Scientist: Which surface does this minibinder cover on its target, an HTH marR-type domain-containing protein from Eubacteriales?

The target sequence: MLMNKKNGAKIPPPLEGNDGAALQWKMRNISHARMHVVTDMLSEYGLHYTYPRILGTILYREGATQKELADELNTSPAAMSVSVKRLQKAGLIEKMSDASDSRINIIRLTEKGHRIHDDTFDKTLAIDRKMLDGFTEAETQELFAYLDRIQSNIDKMRGRETDL

The starting binder: SAEELVKRFNLFAKAVKKLIAKYKALAEATKGKKYKGPEIEILAQYLNMARKSLEKYAKSKNPKIAKEAKRLIKLIDEALAN

Predicted complex (target, then binder):
């Protein structure tokens, strides 16, 4: 095992001298740490990590069926079904008949769902702002420029520049 | 029912108005900056979803719903253009 769970922040020895691999390892650890912070915040609402995006999509993709929501979120029908059942049990969403075709069920937020979405959306953004605590405006701009250059190098490998 | 459609639309429209206001406030606060941050992009994605949903309501047989939906679409387009 190249990575130890206890020492997840340290660069594994086989990655030393490969700055791209070390970067990828750091980015994965940052993503995991952020997920943990967000998950802890969401636990105060009894919510799974994936639920805030689902709630936002239900809210603004208004009048959508479960299938349309699964397509919008690029998730399997089975995974969406599990999420819908859990959100409905928590009182955050409800199913209702479409006004134009009673055989069609649409999904919408309840009033509780609206309030929880607003609250968790704002708190998630606050967490993201705190990730850059202590950064100046100039440091943030340079960081984004560096990340854009990395993204451009990856896009070249994928052939994305030819998609223009 | 017709009453349920109006109630559903009114709740959605209220959420869209709040979204537009939040986006405009953030756009003004970041005016002139090269990188505006991920918040404005997330809100823009939601505005685009809302716009698509409003296009269906703009064709509603209920003239009050259709009129309000068209008005909100215009406000979204104006907000995203700035």
């Amino acid at each position: 095992m190249l990575m130890n769970k206890k020492n997840g922040a340290k660069i594994p020895p086989p990655l030393e001298g490969n700055d791209g691999a070390a970067l990828q390892w750091k980015m994965r650890n940052i993503s995991h740490a952020r997920m943990h912070v967000v998950t802890d915040m969401l636990s105060e609402y009894g919510l799974h990590y994936t639920y805030p995006r689902i709630l936002g999509t239900i809210l603004y993709r208004e009048g959508a069926t479960q299938k349309e929501l699964a397509d919008e979120l690029n998730t399997s029908p089975a995974a969406m079904s599990v999420s819908v059942k859990r959100l409905q049990k928590a009182g955050l969403i409800e199913k209702m008949s479409d006004a134009s075709d009673s055989r069609i069920n649409i999904i919408r937020l309840t009033e509780k769902g609206h309030r929880i979405h607003d609250d968790t959306f704002d708190k998630t953004l606050a967490i993201d702002r705190k990730m850059l605590d202590g950064f100046t405006e100039a440091e943030t701009q340079e960081l984004f420029a560096y990340l854009d250059r990395i993204q451009s190098n990856i896009d070249k490998m994928r052939g994305r520049e030819t998609d223009l | 029912s017709a009453e349920e459609l109006v109630k559903r639309f009114n709740l959605f429209a209220k959420a869209v108005k709040k979204l537009i206001a939040k986006y405009k406030a953030l756009a003004e606060a970041t005016k002139g900056k090269k990188y505006k941050g991920p918040e404005i992009e997330i809100l823009a994605q939601y505005l685009n979803m809302a716009r698509k949903s409003l296009e269906k309501y703009a064709k509603s047989k209920n003239p009050k719903i259709a009129k309000e939906a068209k008005r909100l679409i215009k406000l979204i387009d104006e907000a995203l253009a700035n």

Colleague: A mostly helical patch, where the target's Y60 and F121 lie among charged residues such as E62 and D118. All structures and outcomes here are computed predictions, untested by experiment.

Scientist: The first step swaps binder residues: K18F, L19N and Y35F. K18 pairs with target D118, L19 touches target Y60, and Y35 meets target Q141 and F144. Is predicted binding weaker?

Colleague: Yes, weaker. Losing K18's salt bridge and Y35's backbone hydrogen bond may contribute, though the swaps can't be separated.

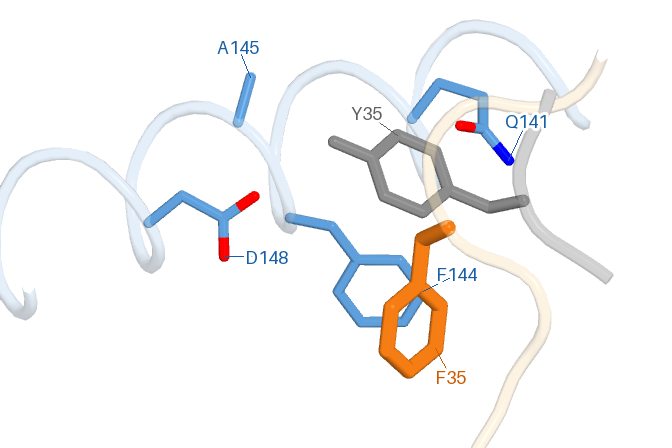
Y35F beside target Q141 and F144, with the old side chain gray, the new orange and target residues blue. Only one of the repeated predictions is pictured each time, with dashes for its possible hydrogen bonds; the text counts only contacts that most of the models share.

Scientist: Next come P38S, L43S and Y57F. P38 has no steady partner, L43 touches target F121, and Y57 hydrogen-bonds to target E62. Might we expect poorer binding?

Colleague: No, it should bind better, and all three enter the baseline. F57 still lies against E62, both serines lack steady contacts, and binder L11 gains target H114. No single swap can take credit.

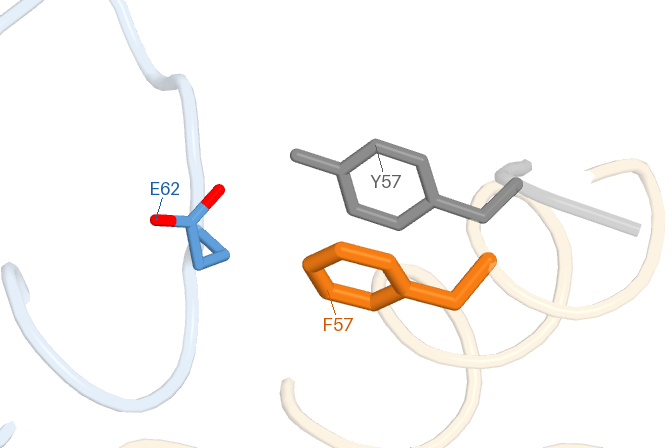
Y57F beside target E62.

Scientist: What would you expect from R8K, K18Y and Y46N? R8 pairs with target E62, K18 with target D118 and D122, and Y46 covers target G56 and Y60.

Colleague: Probably much weaker binding, with no reliable placement of the binder. Removing both a charge and an interface ring may be responsible.

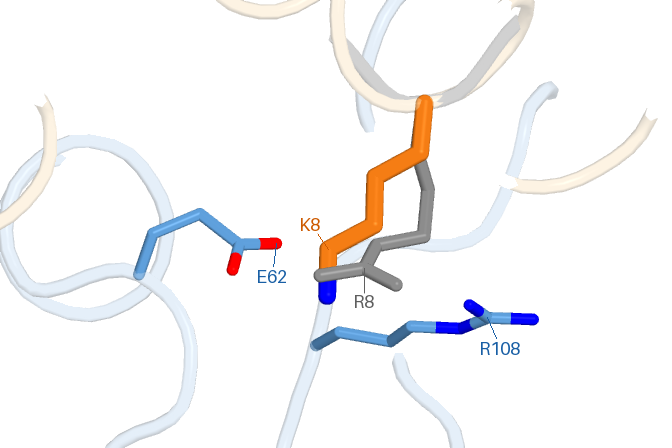
R8K, laid onto the earlier pose, near target E62 and R108.

Scientist: F12 rests against target Y60 and E62. Your verdict on F12H?

Colleague: Much looser, in the prediction. Histidine keeps both neighbours and hydrogen-bonds to target L59's backbone, but binder A50 loses Y60. The site seems to prefer a nonpolar ring.

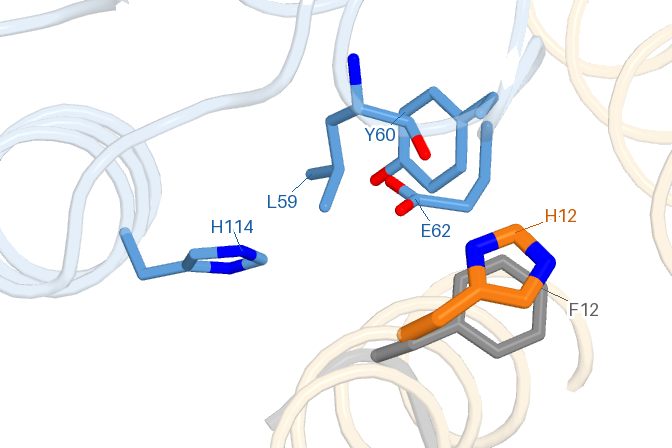
F12H among target L59, Y60 and E62.

Scientist: Do L11Y, Y35G and S53K improve the binder? L11 touches target H114, Y35 now meets target Q151 and D155, and S53 hydrogen-bonds to the target backbone at Y60 and E62.

Colleague: No, it's predicted to be far worse, without a dependable pose. Lysine may not fit where serine reaches the backbone, but any of the swaps could matter.

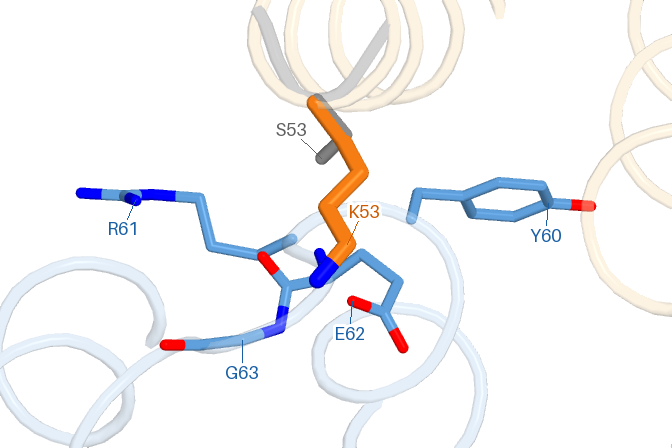
S53K, laid onto the earlier pose, near target Y60, R61 and E62.

Scientist: K34, in a loop, has no steady partner. Does K34P weaken binding?

Colleague: Yes, the prediction is weaker. Proline touches target Q141, while binder K14 and K18 lose salt bridges to target D118 and D122. A stiffer loop may reseat the first helix.

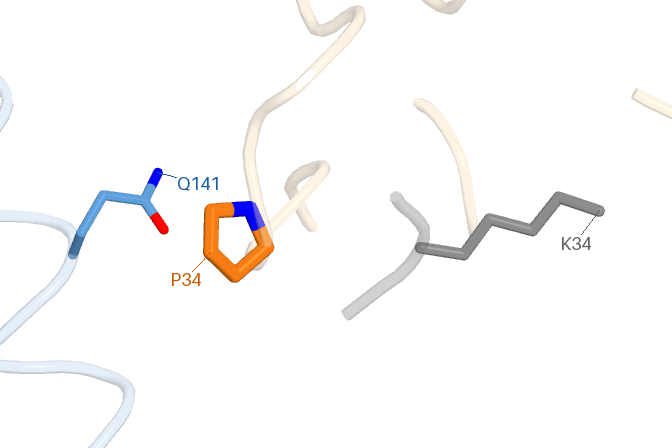
K34P near target Q141, with the old binder laid onto the new pose.

Scientist: Might Y35E, Y46N and S53Y bind more poorly? The old residues touch target Q151 and D155, G56 and Y60, and Y60 and E62, respectively.

Colleague: Yes, far poorer binding is expected, and no clear pose emerges. Glutamate could repel D155, and tyrosine could crowd serine's spot.

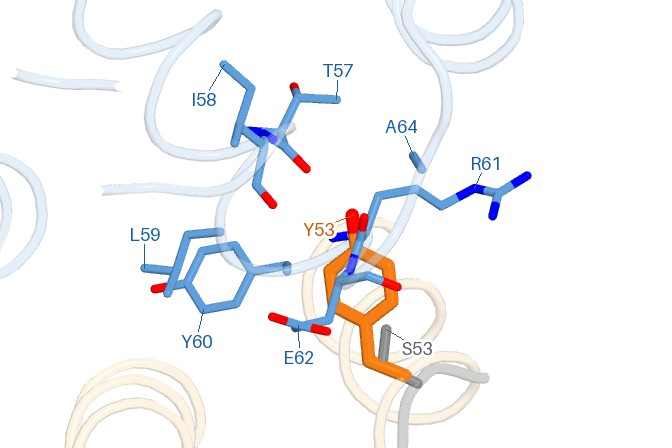
S53Y, laid onto the earlier pose, near target Y60, R61 and E62.

Scientist: L19 leans on target Y60. What should L19F do to binding?

Colleague: Probably weaken it greatly. The ring reaches both Y60 and target F121, but binder K18 and K22 lose F121. It may displace its neighbours.

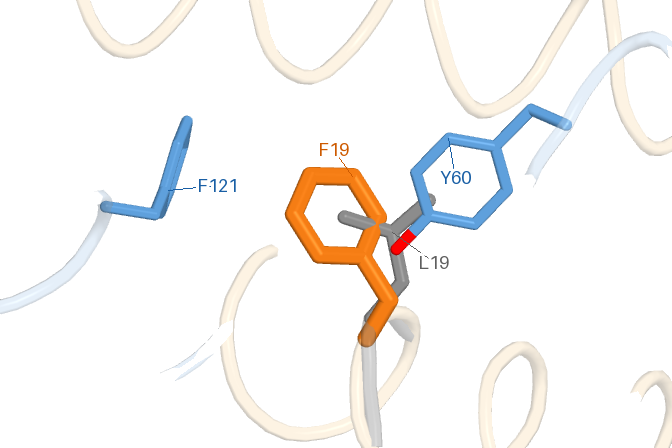
L19F near target Y60 and F121, with the old binder laid onto the new pose.

Scientist: And L19M, at that same Y60 contact: tighter, looser or the same?

Colleague: Tighter, as modelled, so it joins the baseline. Methionine keeps Y60, binder V16 gains it, and binder K56 no longer sits near the like-charged target R61. A flexible, nonpolar chain plausibly fits where a rigid ring doesn't.

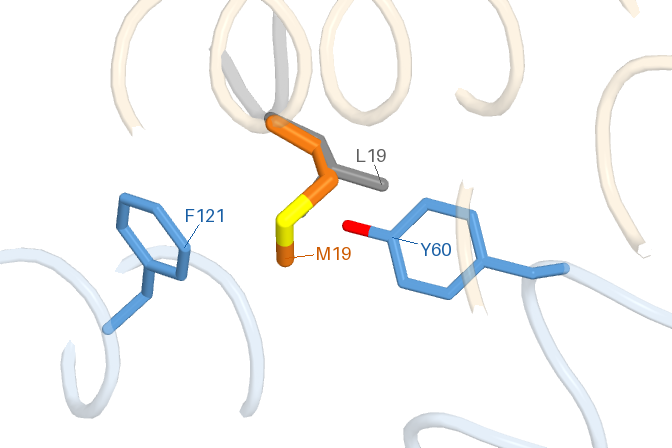
L19M beside target Y60 and F121.

Scientist: Do F12Y, K34W and Y35K make a better binder? F12 touches target Y60 and E62, K34 has no steady partner, and Y35 meets target Q151 and D155.

Colleague: No, a far worse one by prediction. Y12 hydrogen-bonds to Y60's backbone and W34 finds target F144 and D148, but K35 holds nothing. The binder shifts and its R8 loses the E62 salt bridge, so the new contacts apparently don't compensate.

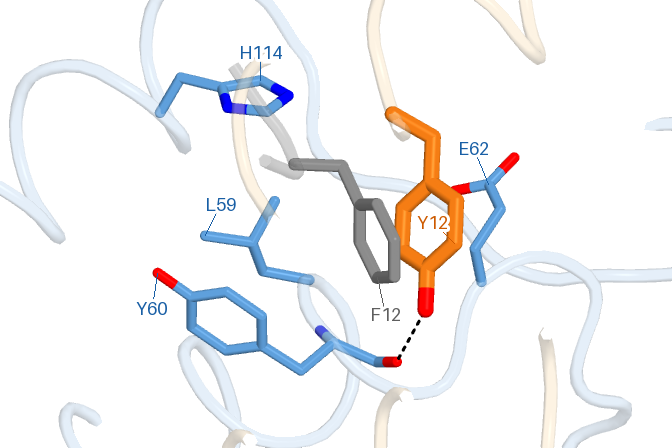
F12Y among target L59, Y60 and E62.

Scientist: Do L11F, K31I and A50P weaken it? L11 touches target H114, K31 pairs with target D148, and A50 sits against target Y60.

Colleague: Yes, predicted binding is much weaker. F11 and I31 lack steady partners, P50 only grazes Y60, and the binder moves. Proline may distort the second helix.

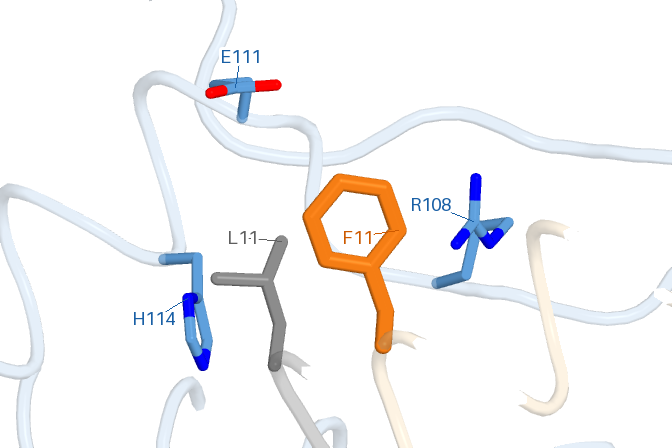
L11F near target R108, E111 and H114.

Scientist: V16 now touches target Y60. Might V16S bind more poorly?

Colleague: Yes, poorer binding is expected. Serine hardly reaches the ring and the pose shifts, suggesting that valine's nonpolar bulk helps seat the helix.

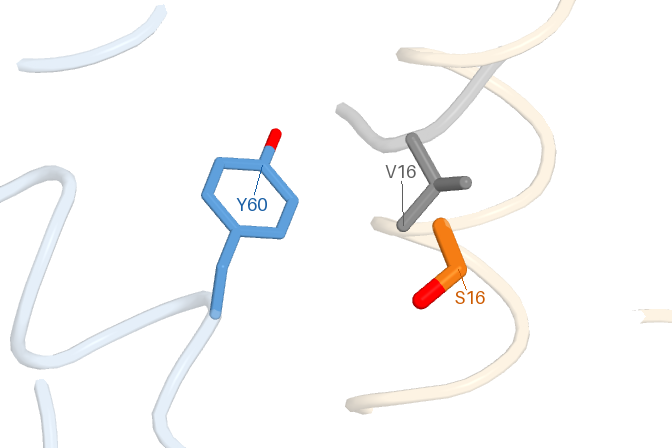
V16S beside target Y60.

Scientist: What do you expect of Y35K, A50Y and K52Y? Y35 meets target Q151 and D155, A50 touches target Y60, and K52 has no steady partner.

Colleague: Probably far weaker binding, with no trustworthy pose. Crowding at binder position 50 is one possibility, and losing Y35's ring another.

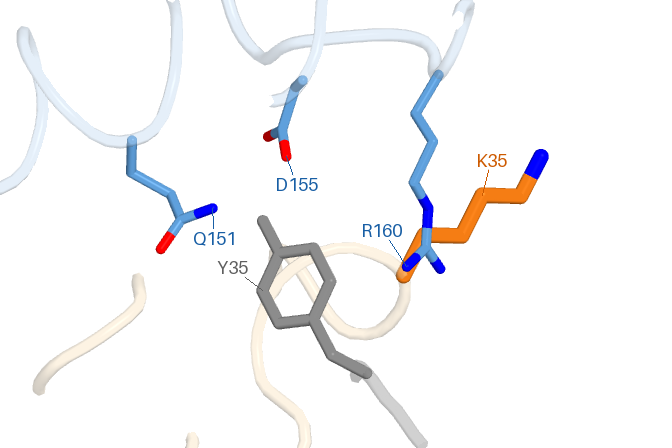
Y35K, laid onto the earlier pose, near target Q151, D155 and R160.

Scientist: Binder N62 lies in a loop without steady target contact. Your verdict on N62D?

Colleague: Much looser, the prediction says. Aspartate finds no partner either, and the contacts don't explain the drop.

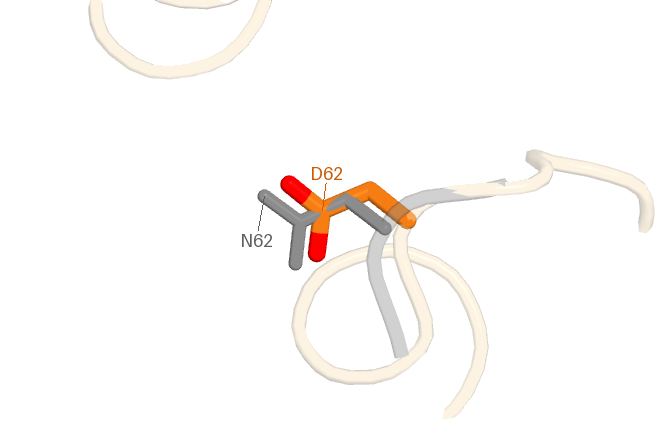
N62D, with no target residue close enough to draw.

Scientist: Does A50V, at the contact with target Y60, improve the binder?

Colleague: No, it's predicted to be far worse. Valine still touches Y60, but the binder shifts and its V16 loses that ring. There seems to be little room beyond alanine's methyl.

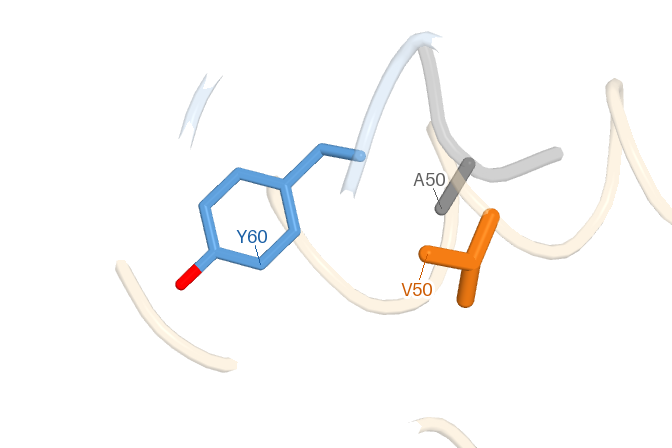
A50V beside target Y60.

Scientist: L11 rests on target H114. Does L11I weaken binding?

Colleague: Yes, greatly, as computed. Isoleucine only brushes H114, and as the pose moves, binder K14, V16 and K18 lose contacts. Branching nearer the backbone may spoil the fit.

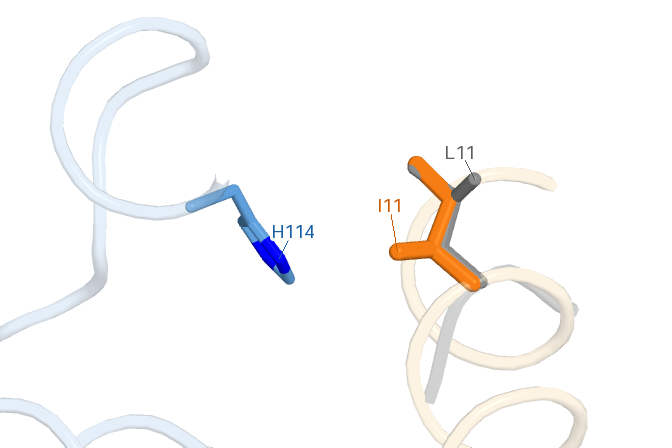
L11I near target H114, with the old binder laid onto the new pose.

Scientist: Might Y46Q, A50W and F57R bind more poorly? Y46 covers target G56 and Y60, A50 touches Y60, and F57 lies against target E62.

Colleague: Yes, far poorer binding is expected, without a convincing pose. Together they probably disrupt the packing around Y60.

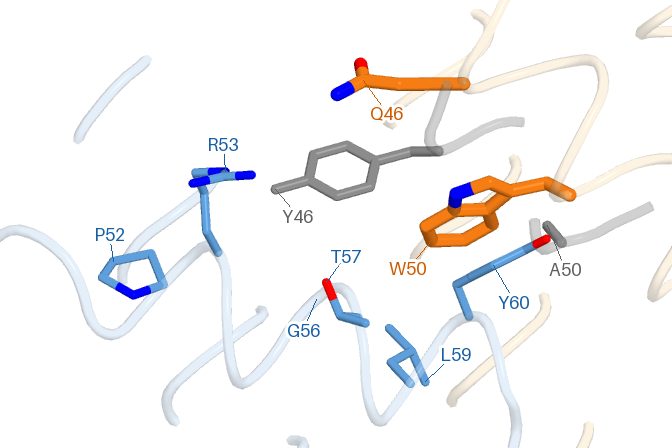
Y46Q and A50W near target G56, T57, L59 and Y60.

Scientist: Which design is best overall?

Colleague: The baseline carrying L19M, P38S, L43S and Y57F, predicted to bind far better than the start, with a confidently modelled interface.

Its sequence: SAEELVKRFNLFAKAVKKMIAKYKALAEATKGKKYKGSEIEISAQYLNMARKSLEKFAKSKNPKIAKEAKRLIKLIDEALAN

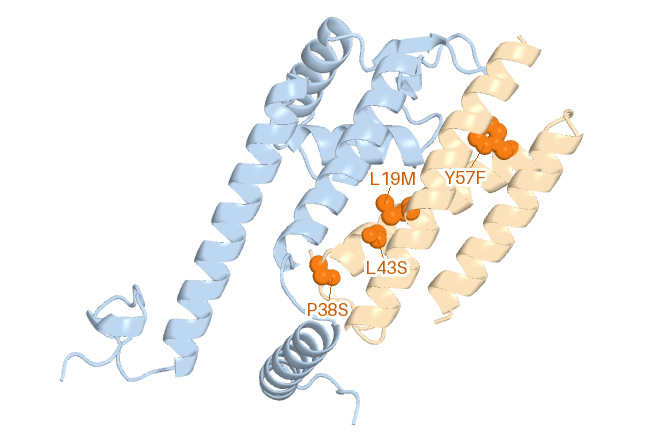
The final complex, with the target pale blue, the binder pale orange and changed side chains as orange spheres.

Scientist: So what does this target want?

Colleague: The predictions favor a close, largely nonpolar fit around target Y60: on the binder, phenylalanine at 12, valine at 16, flexible methionine at 19 and small alanine at 50, with leucine at 11 against target H114. Binder Y35, Y46 and S53 look worth keeping, though they change only alongside other swaps. Around that core, binder R8, K14 and K18 supply positive charge for target E62, D118 and D122.

The predictions disfavor polar replacements at binder positions 12 and 16, a ring at 19, extra bulk at 50 and isoleucine at 11. Even positions without steady contacts deserve caution, given K34P and N62D, and an added contact can come at the cost of the surrounding fit.